Engineer: The target is a HEAT repeat domain-containing protein from a marine sediment metagenome: MAENKDVEGLIGVLIHNKNKHIVKRAIFALGEIKDKKAVEPLIEVGLKSGLITIRSAAIRALGDIGSNEAVKPLTMLMNDEKEKLNVREEISEVLGKIASEEVVTSLIAALG

The starting antibody Fv, with its heavy (HC) and light (LC) chains each numbered sequentially, is: VH: QVQLQQPGAELVKPGASVKLSCKASGYTFTDYNMHWVKQRPGHGLEWIGEIDPETGITNYNEKIQKKATLTADKSSSTAFMQLSSLTSEDSAVYYCARFVIQFGLEVWGAGTTVTVSS VL: DILLTQSPAILSVSPGERVSFSCRASQSLWKSLHWYQQRTNGSPRLLIKYASESVSGIPSRFSGSGSGTDFTLSINSVESEDIANYYCQQQSHSTQTFGSGTKLEIK

Predicted starting complex, target first:
Amino acid sequence: MAENKDVEGLIGVLIHNKNKHIVKRAIFALGEIKDKKAVEPLIEVGLKSGLITIRSAAIRALGDIGSNEAVKPLTMLMNDEKEKLNVREEISEVLGKIASEEVVTSLIAALG
Amino acid sequence: QVQLQQPGAELVKPGASVKLSCKASGYTFTDYNMHWVKQRPGHGLEWIGEIDPETGITNYNEKIQKKATLTADKSSSTAFMQLSSLTSEDSAVYYCARFVIQFGLEVWGAGTTVTVSS
Amino acid sequence: DILLTQSPAILSVSPGERVSFSCRASQSLWKSLHWYQQRTNGSPRLLIKYASESVSGIPSRFSGSGSGTDFTLSINSVESEDIANYYCQQQSHSTQTFGSGTKLEIK
């Protein structure tokens, strides 16, 4: 289990580190931890990055976290004709993943 | 120290092509995208495009007539911009700048002044 | 593409005064807006990143604020070395856009 300090440190890397490979690793780690504190930084720094590899990493991490907060920004990017086709396809898959997790969560809560 | 070295001036004839260089030092060349920016005398800054020197993938400003072809040579840590079919409207200072994901265009070259004259 | 509108085109102030530069985006940027200074015969240099974040080596009199579509660069107490053009720039997934710039003059 990741500590709260680990999440804050990884968000710091995402926001401040200059090396795209280190930032990409931090994004993947944030997706694995699934702490919703990372959702806004992932949207604003990662999803809106000028670097396609960072956008793709952020899209995947947001899918892994599964927060509904990411749905609107992801949908906007998916509908942006200027975005690369493979990135738009990745968003479609991630939105499906978020929707499926929401349904499962609702079912668990109803059965409990 | 991160540095981007550009030649100071190029004089070219209308209709010709020129290849501008941007030699990077002080960092791992393939880790950062290189951007190019045009500035005509008395005008603001206009983004031309970018290249990822690791992959060669480019992205260009779709709003302007495409004059530029961006390339990168890993072995010399040098980014290049070839400008073709030059006219007087292409007379400008051309900057290279290193993109840093969270910082934008953090380090700029001194610029190359291209003068298109007969 | 996202249009950046800078106003005014020219700011003329006395030394020591506070000055503010406006940049308005045609679409929401959250905080993905950067500010650059360009002195006469110089290259642009990064002043403020992500609307309001400081950049190492930049004097503390420079600050930024705003989010969404309305962004402001401020100089708390203008100095003669601040005579320059100031540009905002948006960072997006497909393009980079600069504002038209604001020239700062000292009376």

Analyst: The structures and binding changes are all computed predictions, not measurements.

Engineer: What does LC Q91R in CDR-L3 do?

Analyst: It is predicted to strengthen binding, and it carries forward. Glutamine and arginine both only graze target K48 and G50, so the benefit may be indirect. Elsewhere, LC E53 gains a hydrogen bond to target H16 and HC I101 meets target K20, while HC F99 leaves target L51.

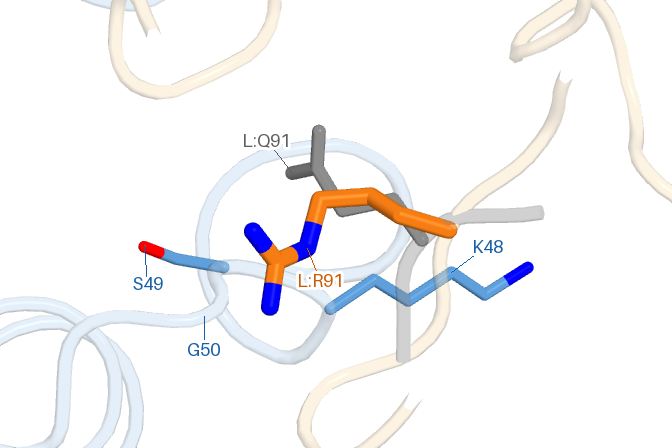
LC Q91R near target K48, S49 and G50, with the old side chain gray, the new one orange and target residues blue. The close-ups each come from a single predicted structure, whose polar contacts are dashed; a bond that most other predictions lack is treated as absent in the text.

Engineer: How about adding HC D31N in CDR-H1 and LC Y50D in CDR-L2?

Analyst: Predicted binding is much weaker than for the best design so far, and no reliable pose emerges. HC D31 only skirts target N19, K20 and H21, while LC Y50 rests against target I15. Replacing that ring with a small acid plausibly hurts, but the swaps aren't separated.

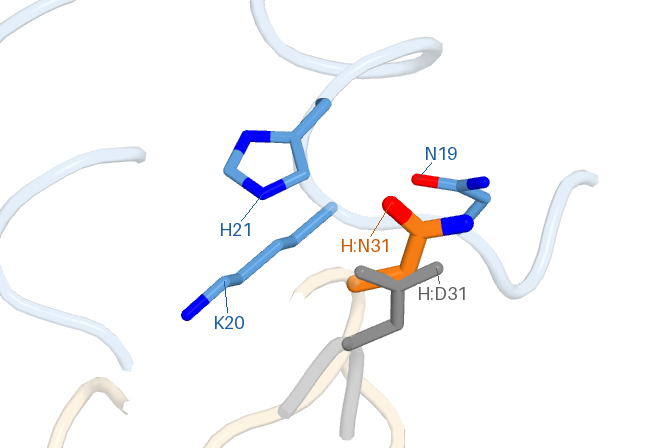
HC D31N beside target N19, K20 and H21.

Engineer: And LC H93Y/S94D, both in CDR-L3?

Analyst: Predicted affinity decreases sharply. LC H93 nestles among target K48, R55, L77, D80 and E83, whereas tyrosine only brushes K48, perhaps because it is too large. Aspartate at 94 gives up serine's contact with target K82, and HC E54 loses its salt bridge to target K20.

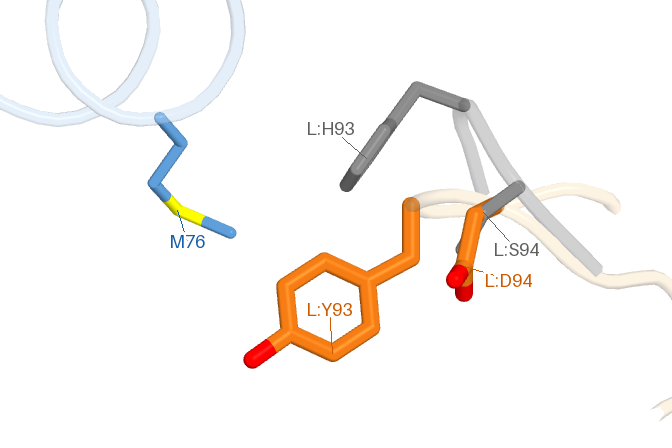
LC H93Y/S94D with target M76, the old binder overlaid on the new pose.

Engineer: What about HC E50R in CDR-H2 with LC S94N?

Analyst: This mutant is predicted to bind far worse, with no dependable pose. Beforehand, HC E50 is just within reach of target G50, and LC S94 lies against target K82. Either the charge reversal or the larger residue at 94 could be responsible.

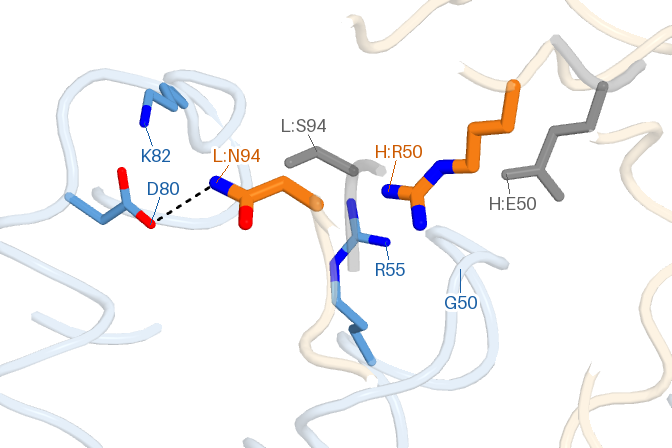
HC E50R and LC S94N with target G50, R55, D80 and K82.

Engineer: What happens with HC N33L in CDR-H1 and LC S92D in CDR-L3?

Analyst: The modelled interaction gets stronger, and both swaps stay. Asparagine touches target L51, while leucine covers both G50 and L51, a natural nonpolar match. LC 92 goes from grazing target K48 to sitting near the like charge of target D80. That makes leucine the likelier contributor, though it isn't tested alone.

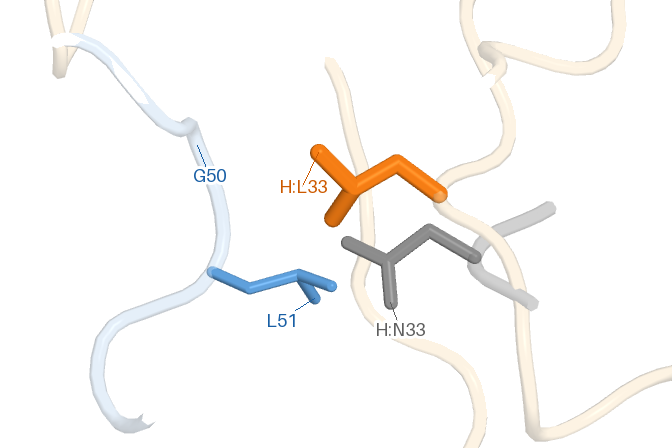
HC N33L next to target G50 and L51.

Engineer: How does HC I101G in CDR-H3 fare with LC V55E in CDR-L2?

Analyst: The pair is predicted to bind better and joins the best design so far. Isoleucine's packing on target K20 and L51 disappears, with glycine only skimming target N17 and K18. Neither residue at LC 55 keeps a steady contact. HC Q102 trades target L14 and I15 for a hydrogen bond to S49, HC D31 bonds to target H21, and LC H93 pairs backbones with target K48. HC R98 also no longer sits near the like charge of target K18. Glycine may let the loop settle differently, though the credit is shared.

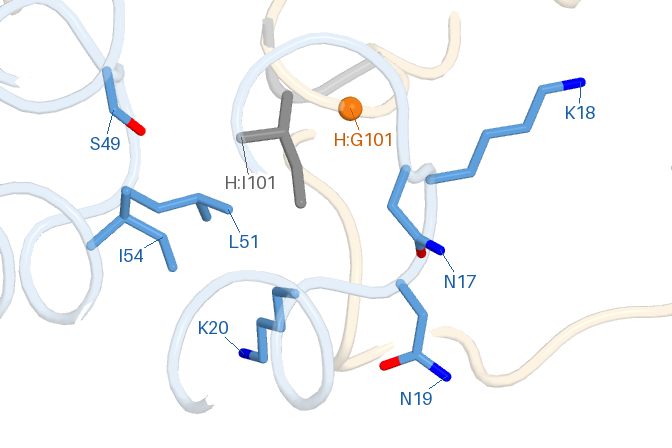
HC I101G among target N17, K18, N19, K20, S49, L51 and I54.

Engineer: What comes of LC E53N/R91E, in CDR-L2 and CDR-L3?

Analyst: They are predicted to weaken binding severely, leaving the pose uncertain. LC E53 packs against target H16 and hydrogen-bonds to it, which the shorter asparagine might not manage. The other swap reverses a charge at the fringe of target K48 and G50. Either could matter.

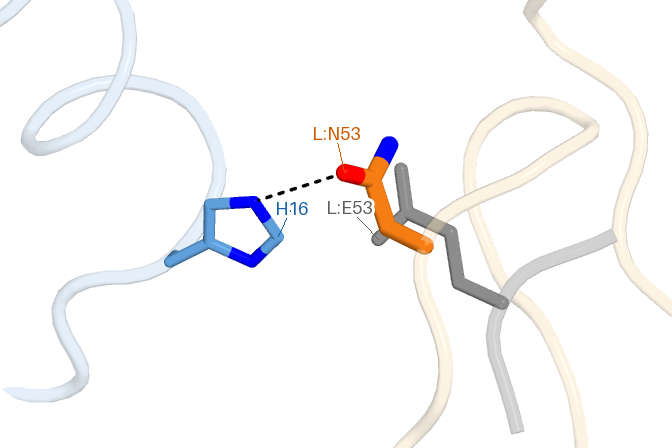
LC E53N beside target H16.

Engineer: And HC E50Y/E106K, in CDR-H2 and CDR-H3?

Analyst: Predicted affinity decreases greatly, and the model finds no convincing pose. HC E106 forms a salt bridge with target K18, so lysine there would presumably turn attraction into repulsion. HC E50 makes little contact with target G50, yet both mutants that replace it fare badly, so it may matter too.

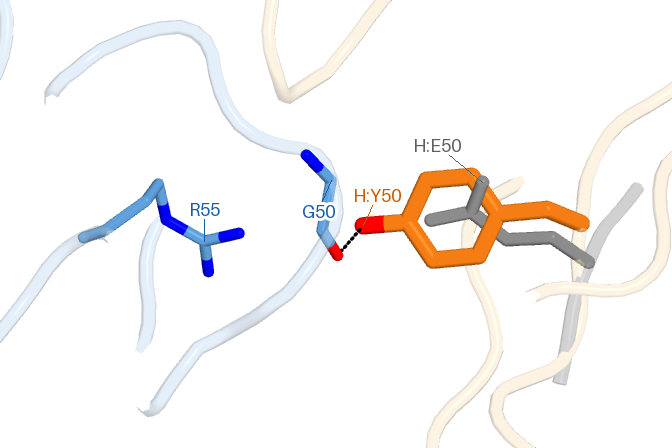
HC E50Y near target G50 and R55.

Engineer: What does LC R91Y do by itself?

Analyst: Predicted binding is weaker, so arginine stays. Tyrosine sits more closely on target G50, and new contacts include a salt bridge from HC D31 to target K20. However, HC D31 loses its hydrogen bond to target H21, LC Y50 loses its bond to the target I15 backbone, and HC I57 moves from target I52 to K84. The ring seems to gain local contact by shifting the wider interface.

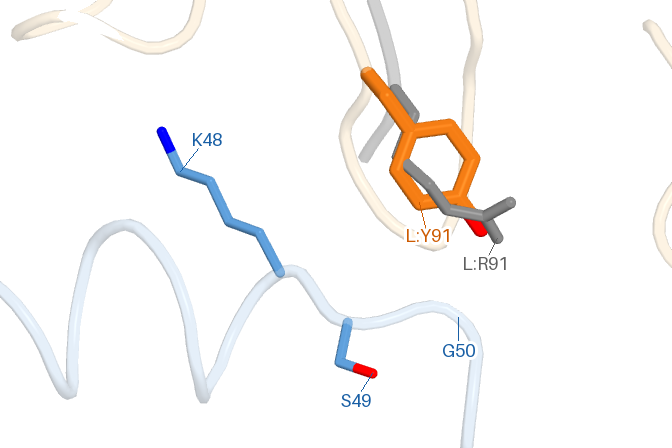
LC R91Y with target K48, S49 and G50.

Engineer: How about HC Q102Y with LC H93K, one in each CDR3?

Analyst: The modelled interaction gets much weaker. Tyrosine keeps glutamine's contact with target V45 but lacks the hydrogen bond to S49. Lysine retains target R55 and L77 and turns histidine's hydrogen bond with D80 into a salt bridge, but loses K48 and E83. LC W30 also comes off target V45. The new charge pair apparently cannot make up for those losses.

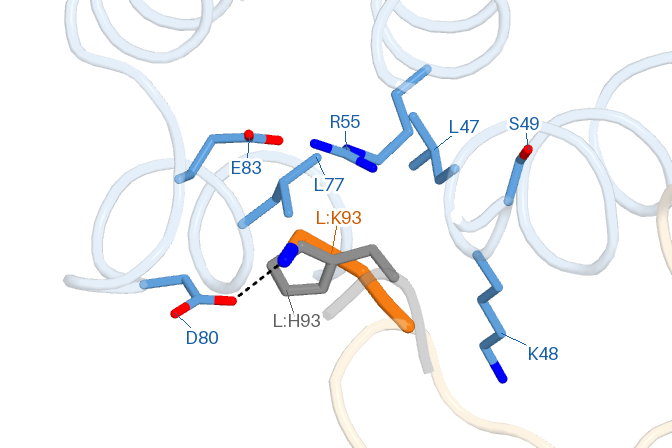
LC H93K amid target L47, K48, S49, R55, L77, D80 and E83.

Engineer: What about HC I57V in CDR-H2 with LC L29I in CDR-L1?

Analyst: Predicted affinity increases, making this the best design so far. Valine packs against target I52 as isoleucine does, and neither residue at LC 29 holds a steady contact. Elsewhere, HC D31 stops packing on target K20. The contacts don't explain the gain.

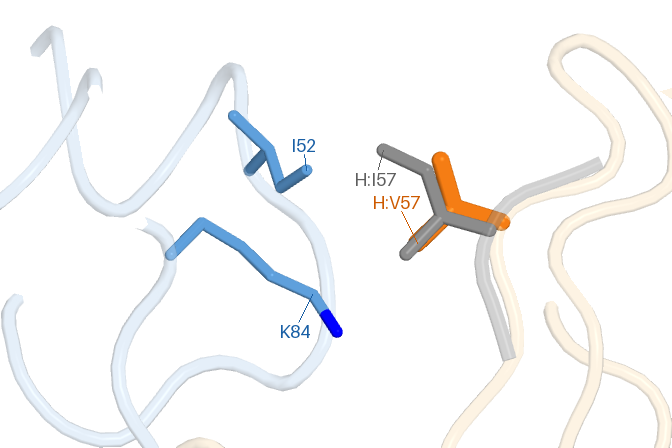
HC I57V near target I52 and K84.

Engineer: What is the effect of HC L33E with LC Y50V?

Analyst: The mutant is predicted to bind much worse. Glutamate loses leucine's contact with target G50 and puts a charge against the nonpolar L51. Valine hardly reaches target I15, whereas tyrosine covers I15 and H16 and hydrogen-bonds to the I15 backbone. The backbone bond from LC H93 to target K48 also goes. LC E55 gains a salt bridge to target K18, which seems too little compensation.

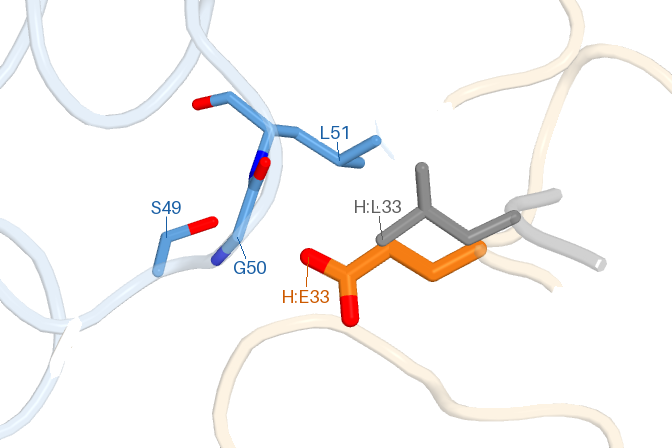
HC L33E beside target S49, G50 and L51.

Engineer: And HC L33K/G101V?

Analyst: Predicted binding is far weaker. Lysine hydrogen-bonds to the target G50 backbone but again places a charge against L51. Valine fills in against target K20, V23, L51 and I54, where glycine leaves space. Meanwhile, HC T30 and D31 lose their hydrogen bonds to target K20 and H21, and HC V57 leaves target I52. Bulk at 101 may displace the neighbouring loops, consistent with the earlier result for isoleucine, but the lysine could equally be responsible.

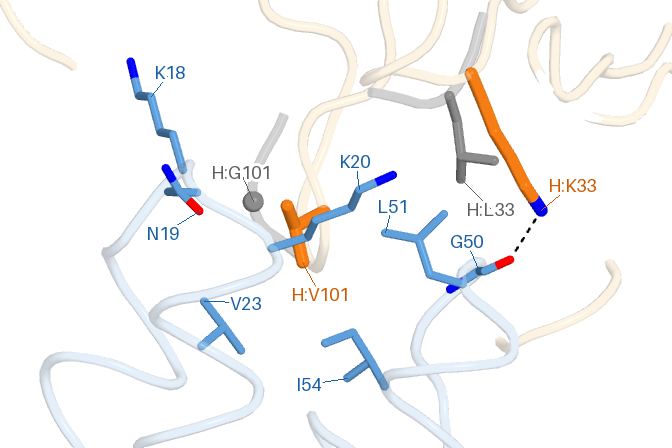
HC L33K/G101V with target K18, N19, K20, V23, G50, L51 and I54.

Engineer: How does HC E54Q/Q102S, in CDR-H2 and CDR-H3, compare?

Analyst: It is predicted to weaken binding greatly. At 54, a salt bridge to target K20 becomes a neutral hydrogen bond. Serine at 102 only grazes target L14, I15 and V45 and lacks the bond to S49, probably for want of reach. LC Y50 also shifts toward target V45, losing its I15 backbone bond and H16 contact.

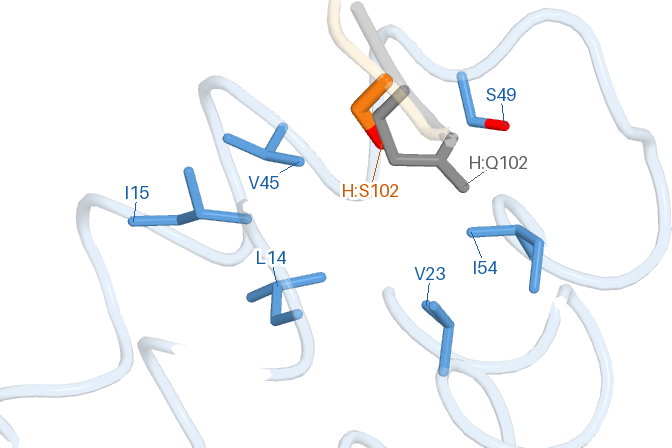
HC Q102S among target L14, I15, V23, V45, S49 and I54.

Engineer: What about HC N59H in CDR-H2 with LC D92E?

Analyst: The modelled interaction gets weaker. The longer glutamate forms a salt bridge with target K48, which aspartate only brushes, and LC R91 bonds to that residue's backbone. But histidine gives up asparagine's hydrogen bond to target K84, merely skimming G50 and R55, and HC V57 loses target I52. Those losses may outweigh the gains.

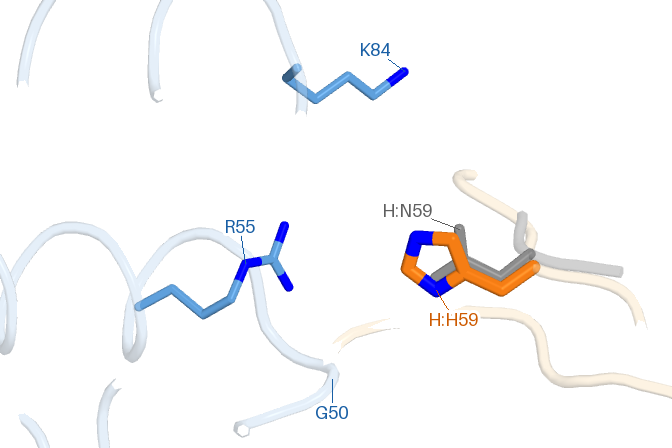
HC N59H near target G50, R55 and K84.

Engineer: Which design comes out best overall?

Analyst: The one carrying HC N33L/I57V/I101G and LC L29I/V55E/Q91R/S92D. It is predicted to bind far better than the start, with a confidently modelled interface. Its sequence is: VH: QVQLQQPGAELVKPGASVKLSCKASGYTFTDYLMHWVKQRPGHGLEWIGEIDPETGVTNYNEKIQKKATLTADKSSSTAFMQLSSLTSEDSAVYYCARFVGQFGLEVWGAGTTVTVSS VL: DILLTQSPAILSVSPGERVSFSCRASQSIWKSLHWYQQRTNGSPRLLIKYASESESGIPSRFSGSGSGTDFTLSINSVESEDIANYYCQQRDHSTQTFGSGTKLEIK

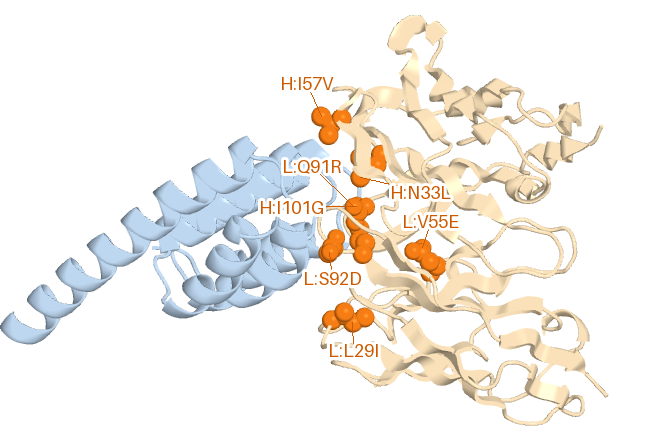
The final complex, with the target pale blue, the binder pale orange and side chains that differ from the start as orange spheres.

Engineer: So what does this target want from a binder?

Analyst: The predictions favor acids at HC 54, HC 106 and LC 1, facing target K20, K18 and K82. They favor nonpolar side chains at HC 33 for target G50 and L51 and at HC 57 for target I52. Aromatics cover other patches: LC Y50 on target I15 and H16, LC W30 on target E44 and V45, and HC F103 on target H16 and K18.

Well-placed hydrogen bonds complete the fit: HC D31 to target H21, HC Q102 to target S49, HC N59 to target K84 and LC E53 to target H16. Histidine suits LC 93, between target K48, R55 and L77. Arginine is preferred at LC 91, and glycine appears to suit HC 101.

The predictions argue against charges at HC 33, small residues at LC 50, replacing LC H93 or HC Q102, and adding local contact at the expense of established ones. Most of this rests on paired swaps, so the role of any single position remains an inference.